Biochemist: What surface does this 68-residue minibinder cover?

Structural biologist: It lies across loops and strands of a NUDIX domain-containing protein from Micrococcales. Its first helix meets largely aromatic loops, while its third reaches from that patch across charged residues to a proline-containing loop. All structures and outcomes here are computed predictions, not measurements.

Biochemist: The target sequence is: MTVRSAGILLYRWNTEYRFEVWIAHMGGPFWAHKTDRSWSIPKGEYLDSEDPLTAALREFAEEMGMPAPALDYIPLGAFRQPSGKIITAFAAESDFQPEQIVSNTFALEWPKGSGVIRDFPEIDDARWVGEREARTKLVGGQLPILDALIAHLGKDNPAHQ

The starting binder is: MRTAQEIATEIYTLKNEYFESKSKKEKDKLYKKIQKLFKEYKEVLPNSSLSLNDQVDDMKDELIYDYQ

Computed backbone of the complex, before any changes:
Amino acid sequence: MTVRSAGILLYRWNTEYRFEVWIAHMGGPFWAHKTDRSWSIPKGEYLDSEDPLTAALREFAEEMGMPAPALDYIPLGAFRQPSGKIITAFAAESDFQPEQIVSNTFALEWPKGSGVIRDFPEIDDARWVGEREARTKLVGGQLPILDALIAHLGKDNPAHQ
Amino acid sequence: MRTAQEIATEIYTLKNEYFESKSKKEKDKLYKKIQKLFKEYKEVLPNSSLSLNDQVDDMKDELIYDYQ
């Protein structure tokens, strides 16, 4: 059975004719030590009965602690990850500006062998970054998602080609 | 039979050893060992949460991406 995930890639233009994307740092002890190749678009797994855009919006809200912006989302496509998981990604232009991130949590015995169950946030940081920073921070399998956004932006604004 | 959480934590431990290693021979050995753990995790998948599954899948993506 193929694992399906859906996610939201928000972008915005700054005053220097460059764009930024909204990305999130994966939380919990498995990712706490990493600053590069440890960020993701807001995303989550969903069951085949759910519409991918609906799932992407639901996961965004769960991870950011507030609803995704009410916008016309553009499908960027489906992106197979090294594990075989498929991420369906949607993009929109937004000035999403949360005062804080309030992520849903997951439970894990930590430290290992301790018998102590702790709750960890799914996302422990999120921010706007430019293209170069996005390429170093995002997990490598998501770089094609960023490339698809860039291709879309080039079609809609030739001055940025 | 180990729990999903116990397997996930062992995957993380060995993944860290993989990325800290400077030896190709050691990385190859760790990669194969971790691949067996991903298979073991799949066997207990019905007893795990979607959030933990996503964490494990993201570690798998990271590892395979680095190893090629």

How does threonine 9 to isoleucine stack up against that design?

Structural biologist: Roughly level in predicted binding, so threonine stays. In the first helix, Thr9 touches target Trp110 and Lys112. Isoleucine also reaches target Phe30 and Leu108, but the added hydrophobic contact brings no clear benefit.

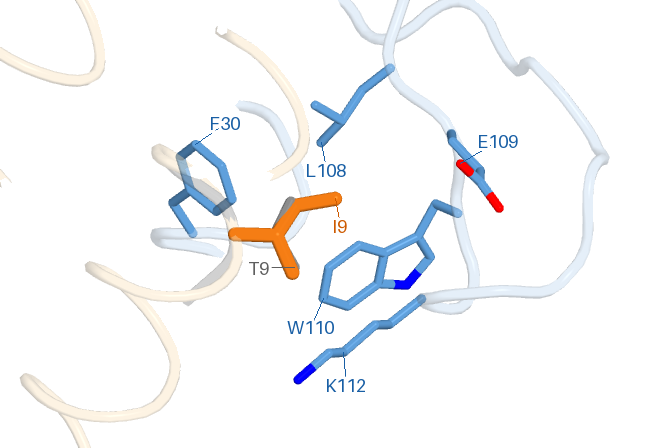
Threonine 9 to isoleucine, with the old side chain gray, the new one orange, and target residues including Phe30, Leu108, Trp110 and Lys112 blue. Throughout, dashed lines are the polar contacts of just the one model drawn; the description keeps to bonds found in a majority of the models.

Biochemist: Is aspartate 61 to glutamine a gain, a loss or neutral?

Structural biologist: A predicted loss. Asp61, in the third helix, hydrogen-bonds to the backbone and side chain of target Ser83 and forms a salt bridge with target Lys85. Glutamine still touches that loop but loses these bonds, suggesting that the short carboxylate matters.

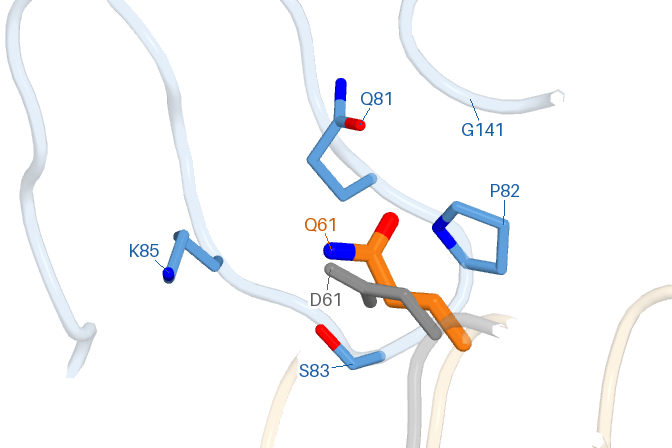
Aspartate 61 to glutamine, with target Gln81, Pro82, Ser83 and Lys85.

Biochemist: Does glutamate 62 to lysine weaken the interaction?

Structural biologist: Yes, it is predicted to. Binder Glu62 rests against target Trp31 and pairs with Lys34. Lysine reaches target Phe30 and the Arg37 backbone but gives up the salt bridge. Positive charge probably suits this basic neighborhood poorly.

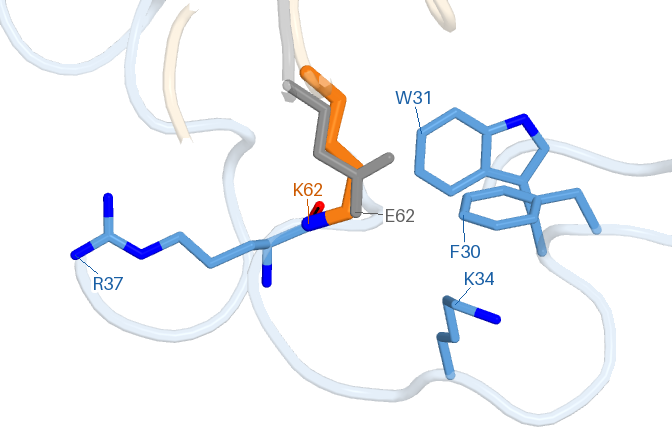
Glutamate 62 to lysine, with target Phe30, Trp31, Lys34 and Arg37.

Biochemist: How does tyrosine 12 to phenylalanine compare with the current lead?

Structural biologist: About level in the predictions, so the starting design remains. Removing this first-helix hydroxyl removes a hydrogen bond to the target's Pro29 backbone. The ring keeps target Trp110 and trades Phe30 for Pro29, Phe106 and Leu108, which may compensate.

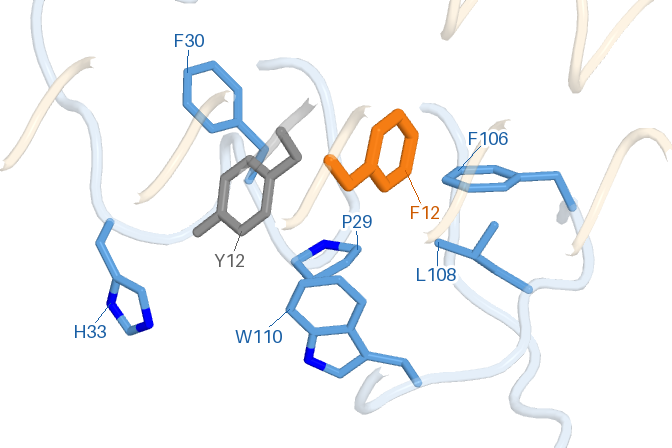
Tyrosine 12 to phenylalanine, with target Pro29, Phe30, Phe106, Leu108 and Trp110.

Biochemist: How would you label threonine 9 to glutamate?

Structural biologist: As a computed loss. Glutamate keeps target Lys112, without a salt bridge, and exchanges Trp110 for Phe30. Binder Asp54 and Asp58 also lose their pairing with target Lys43. Since isoleucine is tolerated, charge beside the aromatic patch may be the problem.

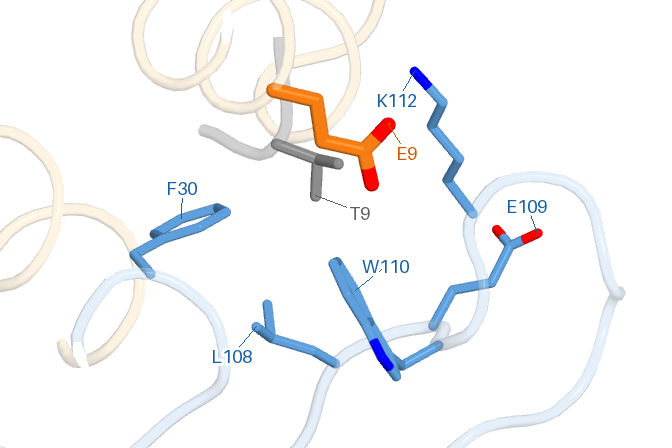
Threonine 9 to glutamate, with target Phe30, Glu109, Trp110 and Lys112.

Biochemist: Does lysine 15 to arginine weaken binding?

Structural biologist: No, the modelled interaction tightens, and this mutant becomes the current lead. Lys15, in the first helix, only grazes target Phe30, whereas arginine hydrogen-bonds to its backbone. That bond plausibly outweighs the nearby positive charge of target Lys34.

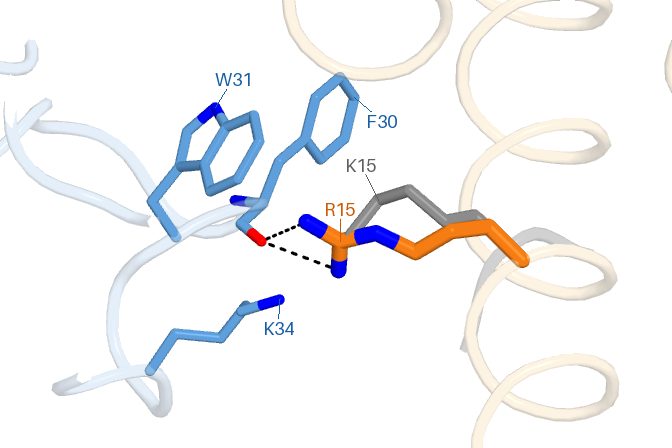
Lysine 15 to arginine, with target Phe30, Trp31 and Lys34.

Biochemist: Where does leucine 52 to tyrosine stand against the current lead?

Structural biologist: Far behind it in predicted binding. Leu52, in the third helix, lightly brushes target Phe30 and Leu108. Tyrosine meets target Phe106, but binder Ala8, Ser51 and Glu62 lose interactions with target Phe30, Glu122 and Lys34, respectively. The larger ring may shift how the helices sit.

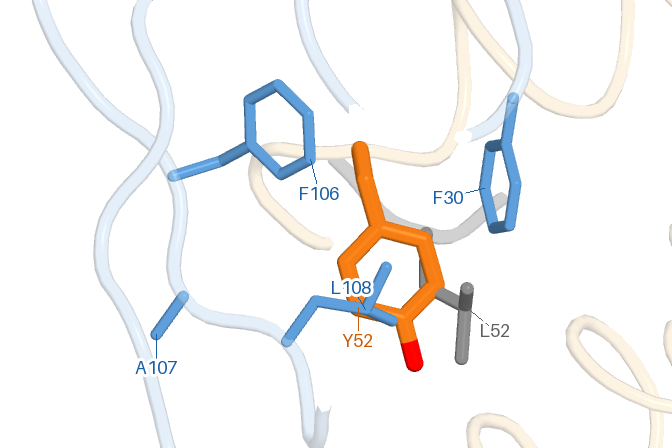
Leucine 52 to tyrosine, with target Phe30, Phe106 and Leu108.

Biochemist: Gain, loss or neutral for glutamine 5 to serine?

Structural biologist: A predicted gain, so Ser5 joins Arg15 in the current lead. Near the start of the first helix, serine keeps glutamine's hydrogen bond to the target's Glu109 backbone while dropping contact with Leu108. A shorter side chain may sacrifice less flexibility to make that bond, though the contacts alone don't explain the gain.

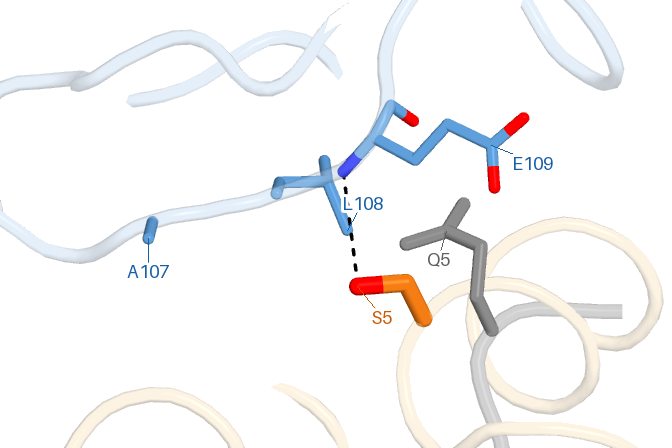
Glutamine 5 to serine, with target Ala107, Leu108 and Glu109.

Biochemist: Does tyrosine 65 to tryptophan loosen the complex?

Structural biologist: No, predicted binding is essentially unaffected, and tyrosine stays. Late in the third helix, either ring lies against target Pro82 and Gly140. Tryptophan extends to target Gly141 without evident benefit.

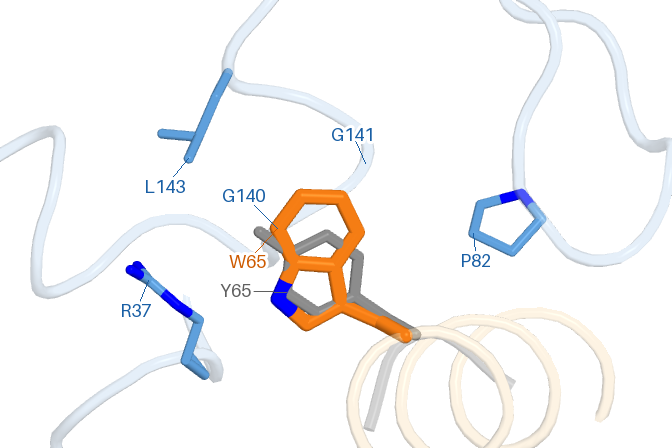
Tyrosine 65 to tryptophan, with target Pro82, Gly140 and Gly141.

Biochemist: How does aspartate 54 to serine compare?

Structural biologist: Its computed binding is roughly level, so the replacement isn't kept. Asp54, in the third helix, forms salt bridges with target Lys43 and Lys85 but also sits against the acidic Glu45. Serine hardly reaches this patch, perhaps shedding attraction and repulsion together.

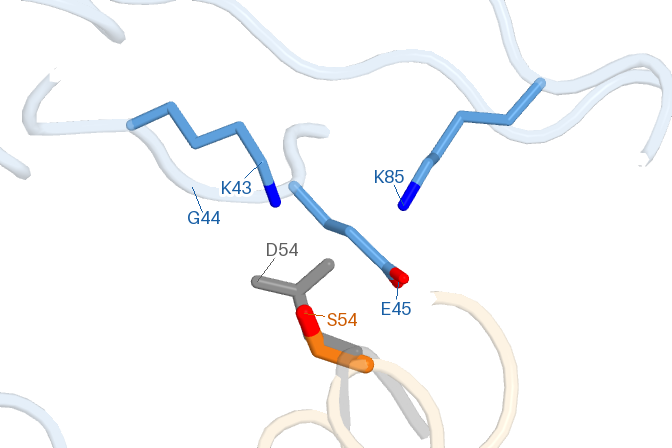
Aspartate 54 to serine, with target Lys43, Glu45 and Lys85.

Biochemist: And what label does aspartate 54 to lysine get?

Structural biologist: Neutral in the predictions, so aspartate remains. Lysine pairs instead with target Glu63 and Glu122 and hydrogen-bonds to the target's Lys43 backbone. This mixed surface apparently offers partners for either charge.

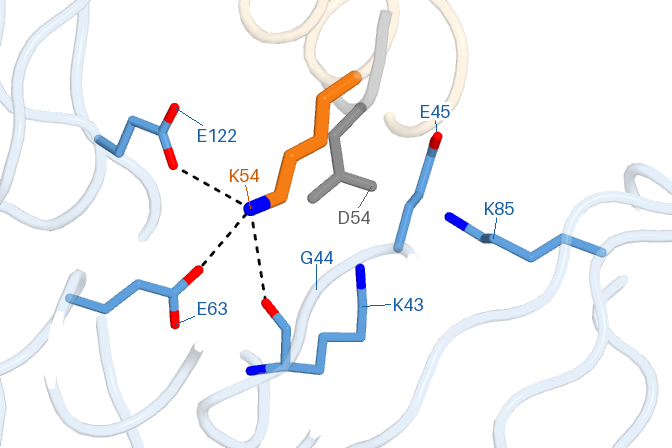
Aspartate 54 to lysine, with target Lys43, Glu63, Lys85 and Glu122.

Biochemist: Does serine 5 to leucine weaken the interaction?

Structural biologist: Yes, predicted binding falls sharply. Leucine touches target Leu108, but its side chain cannot bond to the Glu109 backbone as serine and glutamine do. Binder Ala8, Gln55 and Asp58 also lose contacts with target Phe30, Gly27 and Trp31, respectively, so the cost probably extends beyond the missing bond.

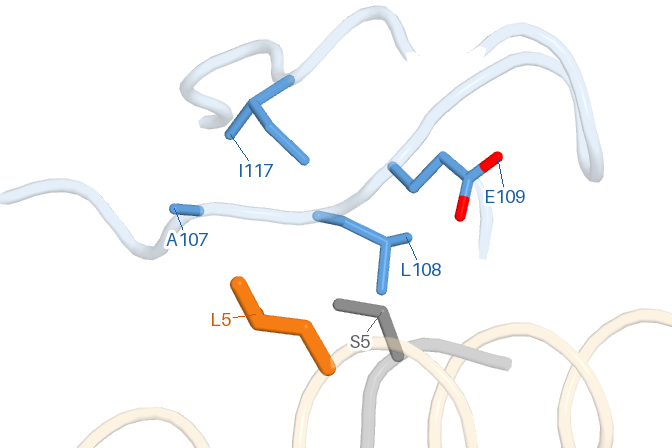
Serine 5 to leucine, with target Ala107, Leu108 and Glu109.

Biochemist: How does aspartate 54 to proline stack up?

Structural biologist: It is predicted to trail the current lead. Proline just skims target Glu122, and binder Ser51 loses its hold on target Phe106 and Glu122. Serine at position 54 gives up the salt bridges harmlessly, so proline's tendency to distort a helix is the likelier cause.

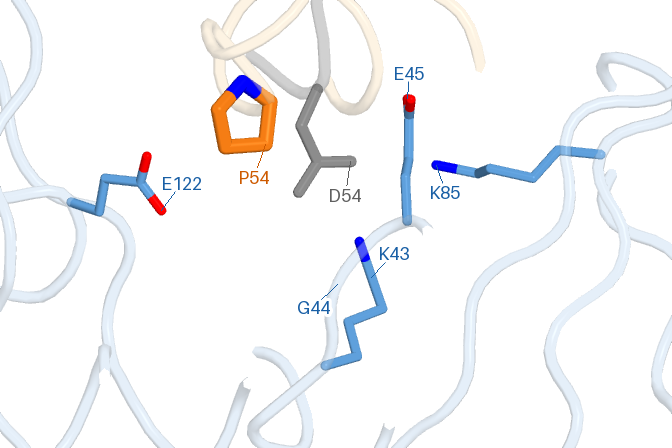
Aspartate 54 to proline, with target Lys43, Glu45, Lys85 and Glu122.

Biochemist: Is serine 51 to tyrosine a gain, a loss or neutral?

Structural biologist: A modelled loss. Early in the third helix, both residues touch target Phe106 and Glu122, but only serine hydrogen-bonds to that glutamate. Binder Ser5 also loses its bond to target Glu109. The ring probably carries its hydroxyl too far out.

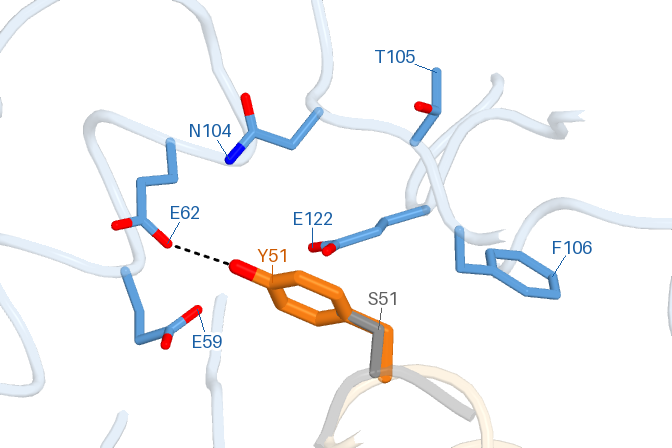
Serine 51 to tyrosine, with target Phe106 and Glu122.

Biochemist: Does aspartate 58 to alanine weaken binding?

Structural biologist: No, computed binding is essentially unchanged, and aspartate stays. Midway along the third helix, alanine retains contact with target Met26 and Trp31 but loses the salt bridges to Lys43 and Lys85. Binder Asp57 picks up target Lys85, possibly compensating. Binder Ser5 loses its hydrogen bond here too, so that bond seems dispensable in some settings.

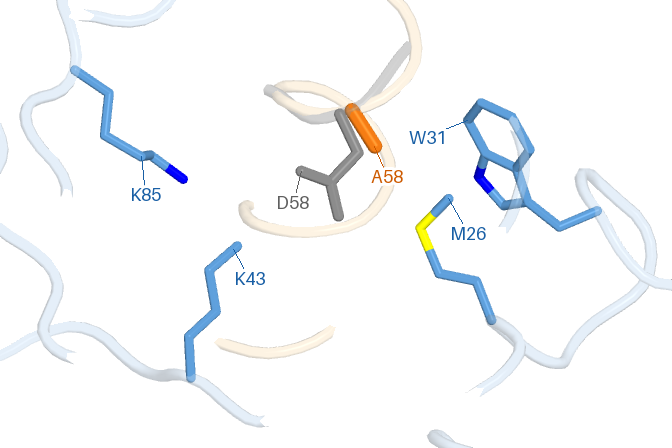
Aspartate 58 to alanine, with target Met26, Trp31, Lys43 and Lys85.

Biochemist: Where does tyrosine 65 to phenylalanine stand?

Structural biologist: About even in predicted binding, leaving the current lead unchanged. Phenylalanine covers target Pro82 and Gly140 as tyrosine does, suggesting that the hydroxyl contributes little.

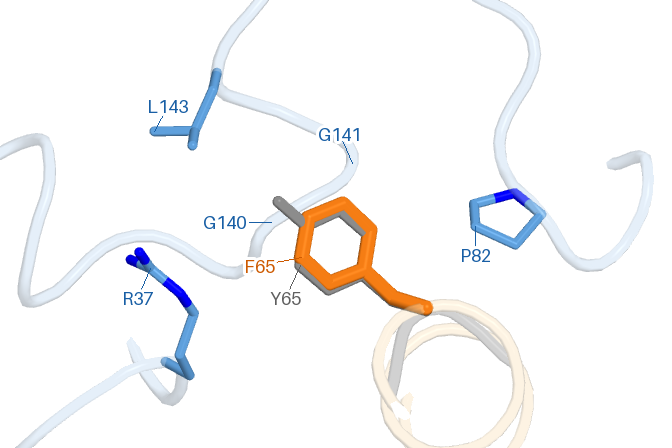
Tyrosine 65 to phenylalanine, with target Pro82 and Gly140.

Biochemist: How would you classify isoleucine 64 to lysine?

Structural biologist: As a large predicted loss. Either residue touches target Pro82, so the local contact doesn't explain it. Farther back along the third helix, Ser51 and Gln55 leave target Phe106, and Gln55 loses its bond to target Trp31. New contacts appear elsewhere, including binder Phe19 against target Lys34, suggesting a shift to a less favorable position.

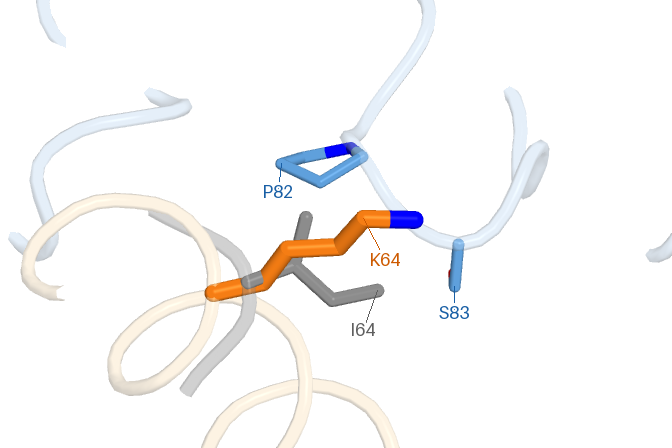
Isoleucine 64 to lysine, with target Pro82 and Ser83.

Biochemist: Which design comes out best overall?

Structural biologist: The mutant combining lysine 15 to arginine with glutamine 5 to serine. It is predicted to bind better than the start, with a confidently modelled interface.

Its sequence is: MRTASEIATEIYTLRNEYFESKSKKEKDKLYKKIQKLFKEYKEVLPNSSLSLNDQVDDMKDELIYDYQ

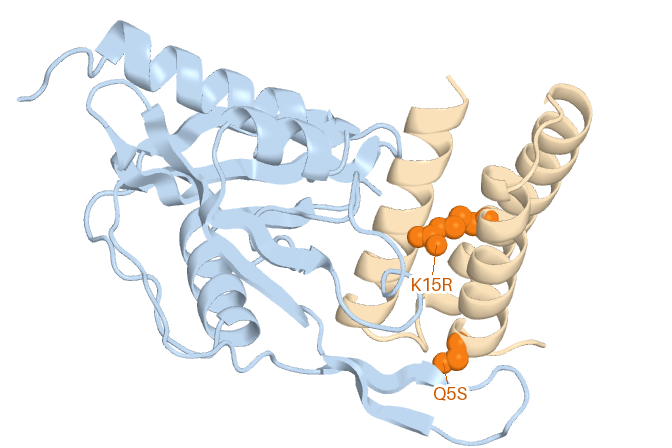
The whole final complex, with the target pale blue, the binder pale orange, and the replaced side chains Ser5 and Arg15 as orange spheres.

Biochemist: What does this target want from a binder?

Structural biologist: The predictions favor well-placed hydrogen bonds around an aromatic patch. On the first helix, that means a small polar residue at 5 for the target's Glu109 backbone and arginine at 15 for its Phe30 backbone. On the third, they favor serine at 51 for target Glu122, aspartate at 61 for Ser83 and Lys85, glutamate at 62 for Lys34, and hydrophobic isoleucine at 64 against Pro82. Binder Ala8, Gln55 and Met59 also meet the aromatic patch, though no replacement tests them.

Other binder positions look more forgiving: 12 and 65 accept other aromatic rings, 9 accepts isoleucine, 54 accepts serine or either charge, and 58 accepts alanine. The predictions argue against glutamate at 9, tyrosine at 51, proline at 54, glutamine at 61 and lysine at 62, and most strongly against leucine at 5, tyrosine at 52 and lysine at 64.